Q: The target is a PEGA domain-containing protein from Gammaproteobacteria: MLNRLLTNLRVIALISTCLTLTACGAHYGAARFVSDPPGAEVINLDDGTVIGTTPVTMFWKDSTGTRQMVPIRLKKAGYYEKVSSFWLSMRHTSEKQALENAQVVEVSMQKKGE

The starting nanobody, numbered sequentially rather than by an antibody scheme, is: QVQLVESGGGLVQAGDSLRLSCAASGRTFSDYFMGWFRQALGKEREFVAVITSSGRFTYYTDSVKGRFTISRDNAKNTVYLQMNSLKPEDTAVYYCARLKPTPFADLTLDESYDYWGQGTQVTVSS

Here is the predicted structure of the unmutated complex.
């Protein structure tokens, strides 16, 4: 009786582990942001997070689609802000693969007038 | 091939509200960012608002921020511009536009958009 209960708990735990494996089919993409001049802060406008200061690489994970448009803002003191988007390829199956194959997003910044 | 058709323009008084609609043809409407631009007589066409494909992010030119709201209904392939507290300065032809599927685009520049509607006139009298 007791051993059957312990066996059922182990089967339930294995089923839970198998359910987590279904999430391994996620889609990944990565981009390396480069600006001229360098040193622009890049902000992800979908969620308001700061990606970093150029040059910077970021990855995305999503359960849908093989591409998406990503809205970004670039800021640098003395330069006009850029509110832009890029197409992100979401075809990789892991974070490592995406980062190793990051697409380059190049942005020219425009200096404010005198 | 995409067609955009604006509607809802008209003559109103200052302080009134108006809601513009833009019906889009095509199967991939939900994949694209959509924008509104306007052109007053004798002026260059200017950016008004943009909405992301999901609707999660919106961005507005400063002169309309807090008064105008862009929204979309992807099930109906329609984008909207709710215009409240209208001013005579808002008088213009309003255009709906679809962002080009290029690797990079400035959302506020009209050259970033590949398909445009015919426009709908909004006239705000004092």
């Amino acid at each position: 009786m007791l051993n059957r209960l312990l066996t059922n708990l182990r089967v339930i735990a294995l089923i839970s582990t198998c359910l987590t494996l279904t999430a391994c089919g996620a889609h990944y993409g990565a981009a390396r942001f480069v600006s001229d001049p360098p040193g622009a802060e890049v902000i992800n406008l979908d969620d308001g997070t700061v990606i970093g200061t150029t040059p910077v690489t970021m990855f995305w994970k999503d359960s849908t689609g093989t591409r998406q448009m990503v809205p970004i803002r670039l800021k640098k003191a003395g330069y006009y802000e850029k509110v832009s988007s890029f197409w992100l390829s979401m075809r990789h199956t892991s974070e490592k693969q995406a980062l190793e194959n990051a697409q380059v997003v190049e942005v020219s910044m425009q200096k404010k007038g005198e | 091939q995409v067609q955009l058709v604006e509607s809802g323009g008209g003559l109103v008084q200052a302080g009134d509200s108006l809601r513009l609609s833009c019906a889009a043809s095509g199967r991939t409407f939900s994949d694209y960012f959509m924008g509104w631009f306007r052109q007053a007589l004798g002026k260059e066409r200017e950016f008004v608002a943009v909405i992301t494909s999901s609707g999660r992010f919106t961005y507005y030119t400063d002169s309309v921020k807090g008064r105008f709201t862009i929204s979309r209904d992807n099930a109906k392939n329609t984008v909207y511009l709710q215009m409240n507290s209208l001013k005579p300065e808002d008088t213009a032809v309003y255009y709906c536009a679809r962002l080009k599927p290029t690797p990079f685009a400035d959302l506020t520049l009209d050259e970033s958009y590949d398909y445009w509607g015919q426009g709908t006139q909004v006239t705000v009298s004092s």

A: All the structures and binding outcomes here come from computation, not measurement.

Q: What does the first step, Phe33Tyr in the binder's CDR1, do?

A: The modelled interaction gets stronger, and Tyr33 is kept. The ring still rests against target Met69 and Ser85, though no longer against Pro71. Elsewhere, binder Tyr59 gains a hydrogen bond to target Glu81, while binder Pro101 loses its packing on target Trp87. The added hydroxyl has no clear partner yet, so the benefit may be indirect.

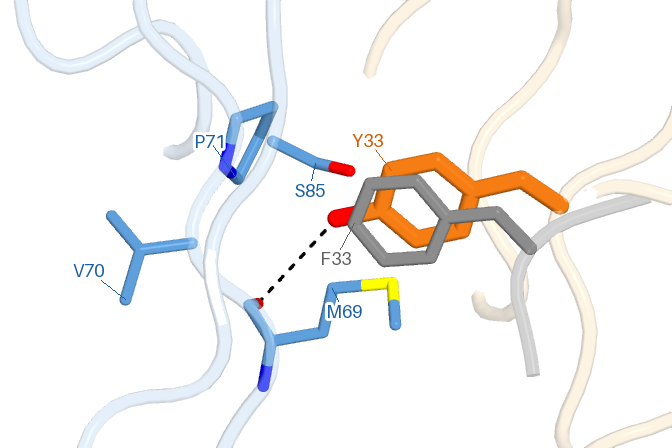
Phe33Tyr, with the old side chain gray, the new one orange, and target Met69, Val70, Pro71 and Ser85 blue. Here and below, any dashes link polar atoms that lie close in one sampled model; the text follows the consensus of the predictions, so the two can differ.

Q: What about Arg56Lys/Phe57Val/Phe104Ile/Leu107Phe, across CDR2 and CDR3?

A: This is a large predicted loss, and the set is dropped. Beforehand, binder Phe57 lies against target Leu45 and Val83, binder Phe104 against target Ser84, Val105 and Val107, and binder Leu107 against target Val83 and Ser84. Arg56 only grazes target Asp46. Reshaping several hydrophobic contacts may spoil the fit, but the variant cannot be placed reliably.

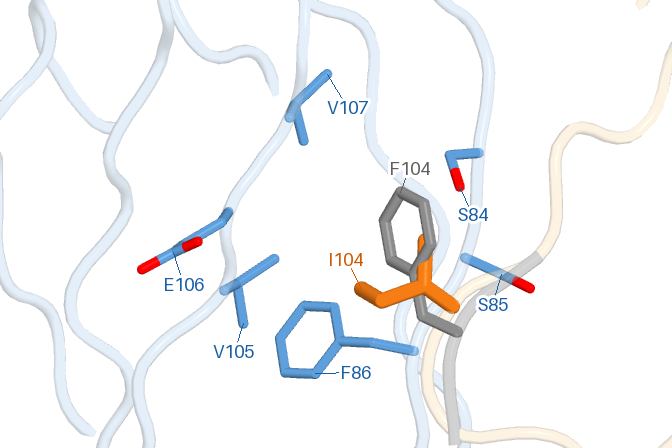
Phe104Ile beside target Ser84, Phe86, Val105 and Val107.

Q: And Pro103Tyr/Phe104Leu in CDR3?

A: The pair is expected to enhance affinity and is carried forward. Tyr103 retains proline's backbone hydrogen bond with target Trp87 and adds a bond to the backbone of target Val104. Leu104 only brushes the surface that phenylalanine packed against. The new bond may outweigh the lighter packing, though neither substitution is tested alone.

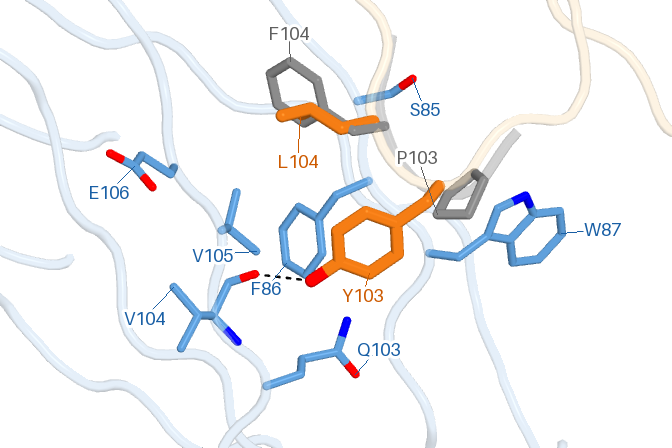
Pro103Tyr/Phe104Leu near target Phe86, Trp87, Val104 and Val105.

Q: How does Asp31Glu in CDR1 fare?

A: Predicted binding is about the same, so Asp31 stays. Neither acidic side chain makes lasting contact with the target, which probably explains why the extra length matters little.

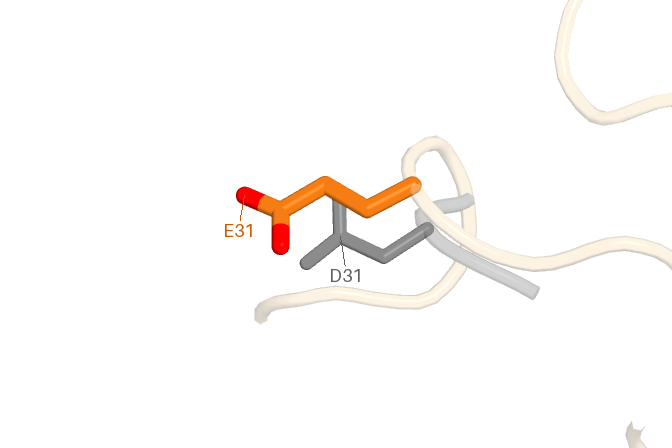
Asp31Glu, with no target residue close enough to be drawn.

Q: What happens with Tyr33Phe/Tyr103Pro/Leu104Val/Ala105Leu?

A: It is predicted to bind far more weakly than the best design so far and is discarded. It removes both newly acquired tyrosines, shortens residue 104 and enlarges residue 105, whose backbone pairs with target Ser85. With no dependable model of the complex, these effects cannot be separated.

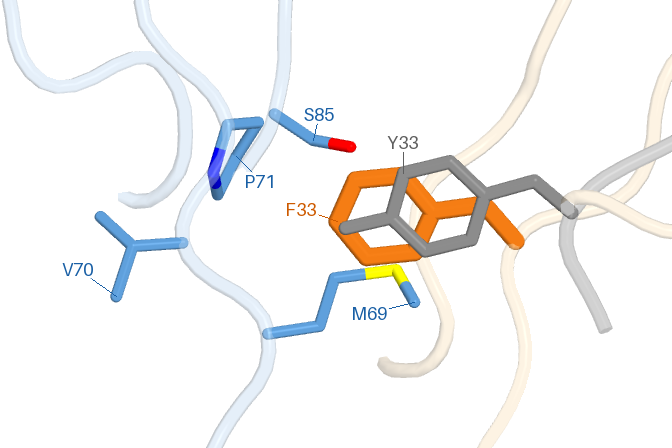
Tyr33Phe beside target Met69, Pro71 and Ser85.

Q: What comes of Thr52Ser/Ala105Val, in CDR2 and CDR3?

A: The modelled interaction is essentially unchanged, and the pair is not adopted. Serine lacks threonine's methyl group and loses the contact with target Pro71, while binder Val105 keeps the backbone bond to target Ser85. Binder Leu99 gains contact with target Met69, and Tyr103 with target Trp87 and Gln103. However, binder Tyr33 and Phe57 come away from target Ser85 and Val83, respectively, so gains and losses may cancel.

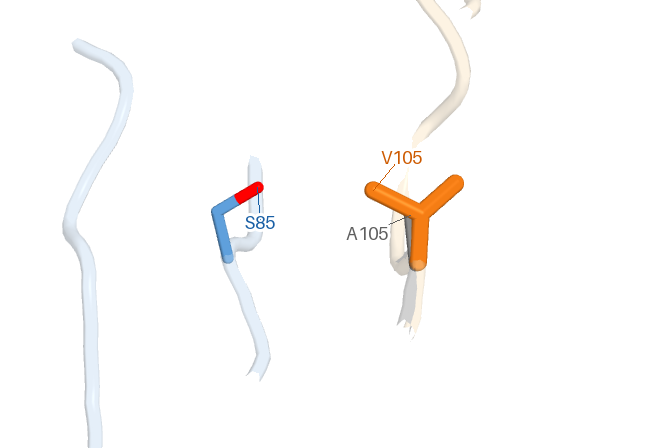
Ala105Val next to target Ser85.

Q: And Lys100Ala/Thr102Glu/Ala105Val/Ser112Gly, all in CDR3?

A: This is expected to be a stronger binder and becomes the best design so far. Before and after, residues 100 and 112 have no stable target contact, 102 skims target Trp87, and 105 pairs with the backbone of target Ser85. Binder Leu99 again packs against target Met69, while Tyr103 leans on target Trp87 and hydrogen-bonds to target Gln103.

Those gains accompany Ala105Val both times, suggesting that valine, which favors extended backbones, helps align the loop with the target strand. The other substitutions may contribute too.

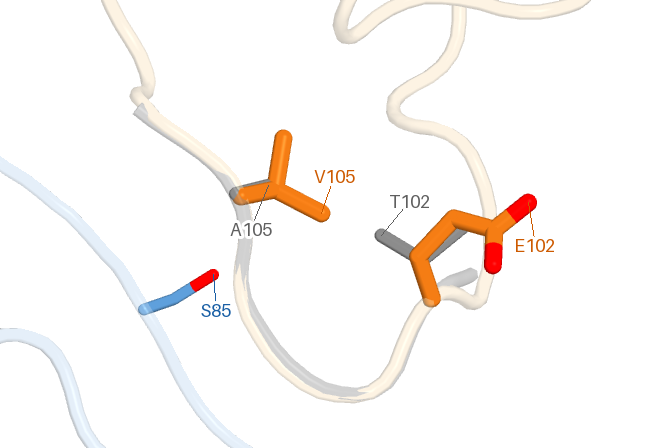
Ala105Val and Thr102Glu, with target Ser85.

Q: What does Leu104Gln do?

A: It is expected to reduce affinity, so leucine stays. Glutamine contacts target Phe86 and hydrogen-bonds to the backbone of target Glu106, but gives up leucine's packing on target Val105. Binder Tyr103 also stops packing against target Gln103. The new bond may not repay the lost nonpolar contact and the cost of stripping water from an amide.

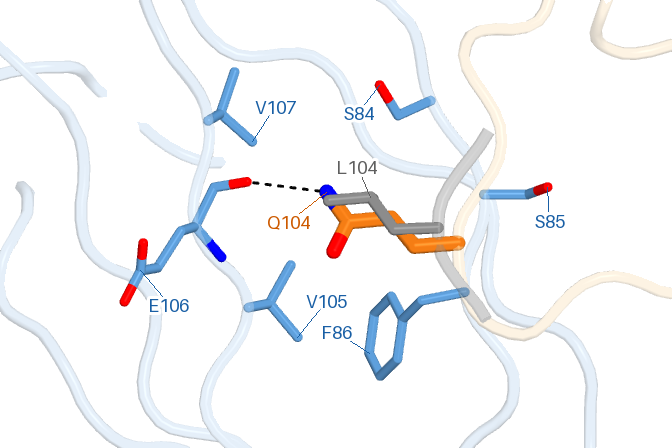
Leu104Gln among target Phe86, Val105, Glu106 and Val107.

Q: How about Thr108Tyr, further along CDR3?

A: The modelled interaction gets weaker, and Thr108 is retained. Tyrosine settles against target Val83, which threonine hardly reaches. Binder Pro101 gains contact with target Trp87, and Asp106 bonds to target Ser84. Yet binder Tyr59 loses its bond to target Glu81, and Tyr103 its packing on Trp87. These may be worth more than their replacements.

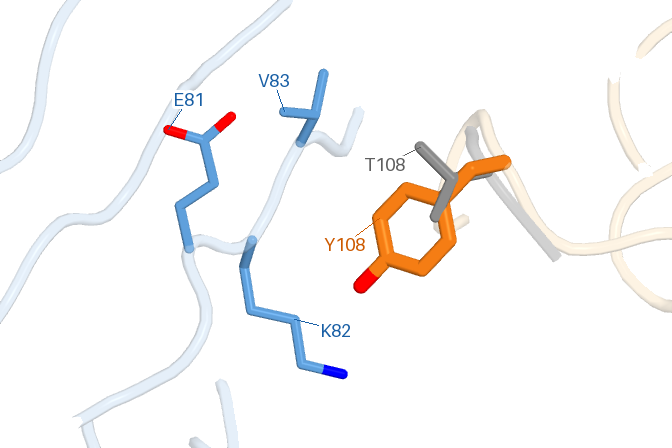
Thr108Tyr near target Glu81, Lys82 and Val83.

Q: What follows from Tyr33Arg/Tyr103Phe/Asp106Lys/Leu107Phe?

A: A large predicted loss, so none is kept. No trustworthy arrangement emerges, but the earlier contacts suggest causes. Binder Asp106 forms a salt bridge with target Lys82, which lysine would be likely to repel. Arg33 puts charge where a ring covered target Met69 and Pro71, Phe103 lacks tyrosine's hydrogen-bonding hydroxyl, and Phe107 adds bulk by target Val83.

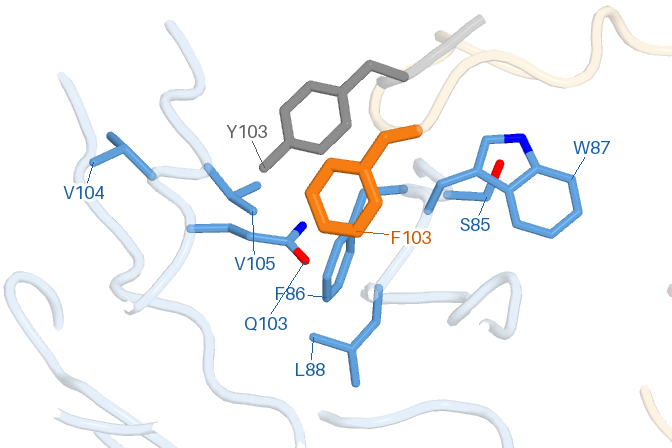
Tyr103Phe laid onto the earlier design's pose, near target Trp87, Gln103 and Val104.

Q: And the binder's Val105Leu on its own?

A: The variant is predicted to bind much more weakly, and valine remains. The backbone bond with target Ser85 survives, binder Leu107 gains contact with that serine, and Tyr103 loses its packing on target Gln103. Such small shifts do not explain so large a loss. Leucine may be too long here, or support the strand shape less well.

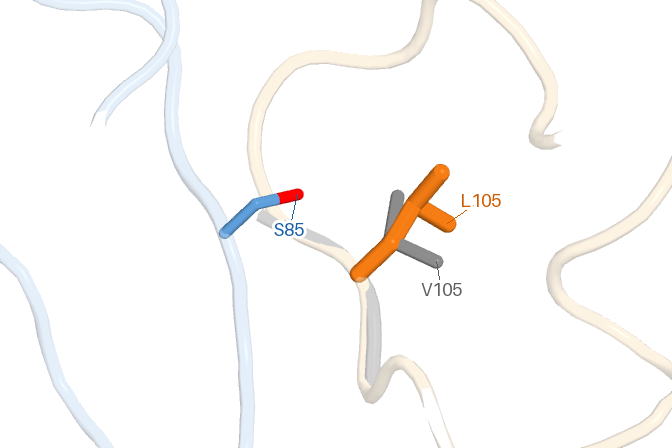
Val105Leu next to target Ser85.

Q: What is the effect of Pro101Leu/Tyr103Asn?

A: The modelled interaction gets far weaker, and both are set aside. Leu101 packs against target Trp87 more fully than proline does, but Asn103 keeps only the backbone bond to that residue. Tyrosine's other contacts with target Trp87, Gln103 and Val104 vanish, and binder Leu104 leaves target Val105. Asparagine is plausibly too short to replace the ring.

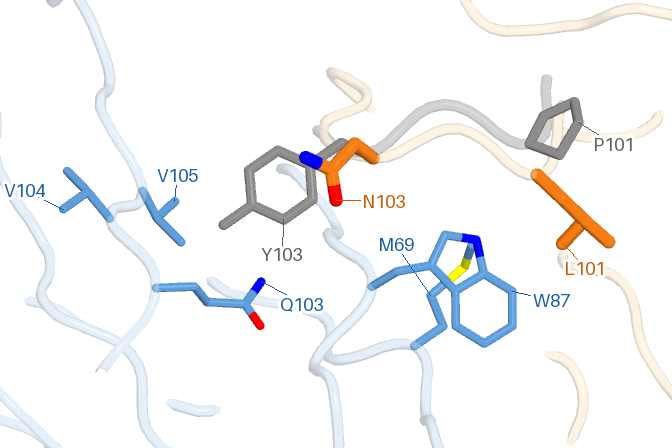
Pro101Leu/Tyr103Asn with target Met69, Trp87, Gln103 and Val104.

Q: What about Tyr32Ser/Phe57Asn/Tyr103Leu/Val105Arg, spanning all three CDRs?

A: This is expected to be a much weaker binder and is not kept. Binder Tyr32 has no persistent target contact to lose, but the set also removes the rings resting on target Leu45 and Trp87 and puts a long, charged residue by target Ser85. Its placement is too uncertain to show which matters most.

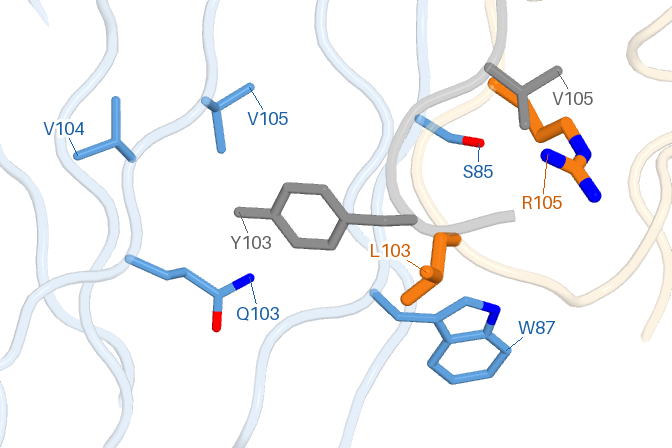
Tyr103Leu and Val105Arg near target Ser85, Trp87 and Gln103.

Q: How does Tyr59Arg/Tyr103Lys do?

A: It is expected to reduce affinity sharply, so both tyrosines stay. Binder Tyr59, in CDR2, bonds to target Glu81 and covers target Val83. Arginine could in principle pair with that glutamate, but no convincing complex is predicted. Flexible, charged chains may be poor replacements for rings that both pack and hydrogen-bond.

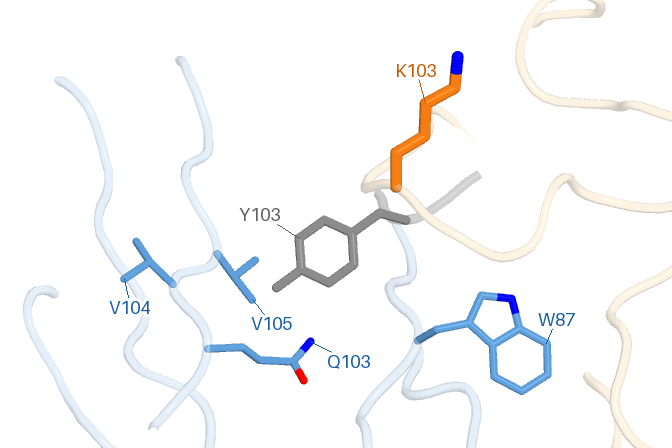
Tyr103Lys beside target Trp87, Gln103, Val104 and Val105.

Q: And Tyr59Phe/Tyr103Arg?

A: The predicted loss is large, and the pair is dropped. Phe59 still covers target Val83 but, lacking the hydroxyl, loses the bond to Glu81. Arg103 preserves the bonds to the backbones of target Trp87 and Val104, yet loses the packing on Trp87 and the contacts with target Gln103. Either substitution could be responsible.

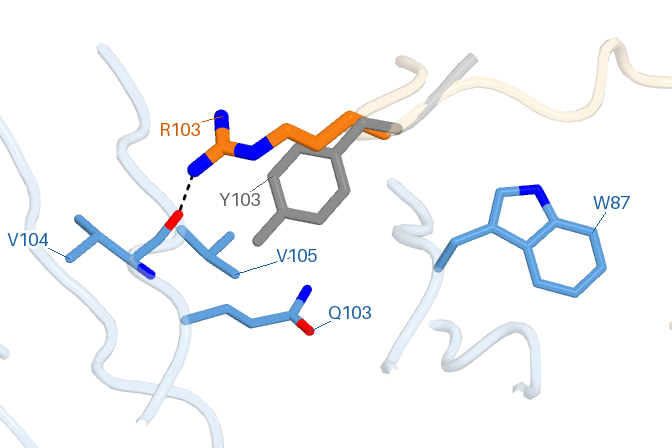
Tyr103Arg with target Trp87, Gln103, Val104 and Val105.

Q: What does Thr52Val/Tyr59Gln/Tyr103Trp/Asp106Leu give?

A: It is predicted to bind far more weakly, leaving the best design so far unchanged. Leu106 cannot form the salt bridge to target Lys82, Gln59 removes a ring from target Val83, and Val52 alters the residue touching target Pro71. Trp103 is aromatic but bulkier than tyrosine and lacks its hydroxyl. Without a reliable structure, these remain only possible causes.

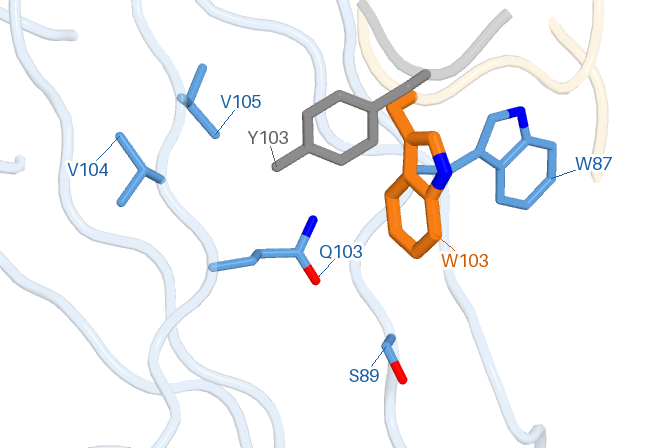
Tyr103Trp near target Trp87, Ser89, Gln103 and Val104.

Q: Which design is best overall?

A: The one from step seven, which is predicted to bind far more tightly than the start and has a confidently modelled interface. It carries Phe33Tyr/Lys100Ala/Thr102Glu/Pro103Tyr/Phe104Leu/Ala105Val/Ser112Gly.

Its sequence is: QVQLVESGGGLVQAGDSLRLSCAASGRTFSDYYMGWFRQALGKEREFVAVITSSGRFTYYTDSVKGRFTISRDNAKNTVYLQMNSLKPEDTAVYYCARLAPEYLVDLTLDEGYDYWGQGTQVTVSS

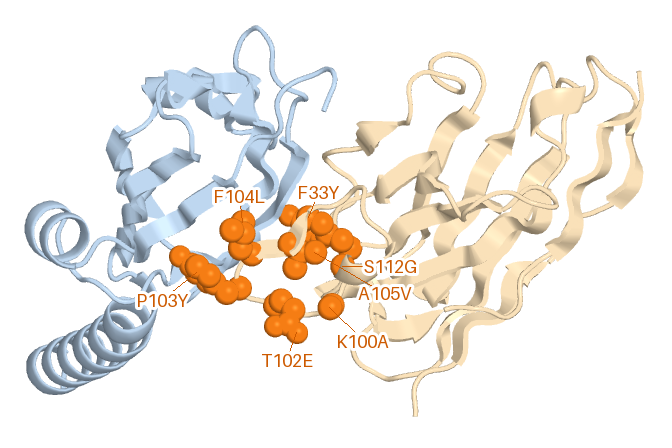
The whole final complex, with the target pale blue, the binder pale orange and side chains that differ from the start as orange spheres.

Q: What does this target want from a binder?

A: The predictions favor a CDR3 lying along a target strand, with binder residues 103, 105 and 107 pairing backbone to backbone with target Trp87, Ser85 and Val83. On that stretch they favor tyrosine at 103 for packing and hydrogen bonds, nonpolar leucine at 104 and compact valine at 105, alongside the original Leu107 and an Asp106 facing target Lys82. Around it, binder Tyr33, Thr52, Phe57 and Leu99 cover the hydrophobic target residues Leu45, Met69 and Pro71, while Tyr59 links target Glu81 and Val83.

Single substitutions argue against glutamine at 104, leucine at 105 and tyrosine at 108. Every replacement of Tyr59, Tyr103, Asp106 or Leu107 comes with a large predicted loss, though always alongside other substitutions. The predictions favor preserving this network over adding a contact that disturbs it.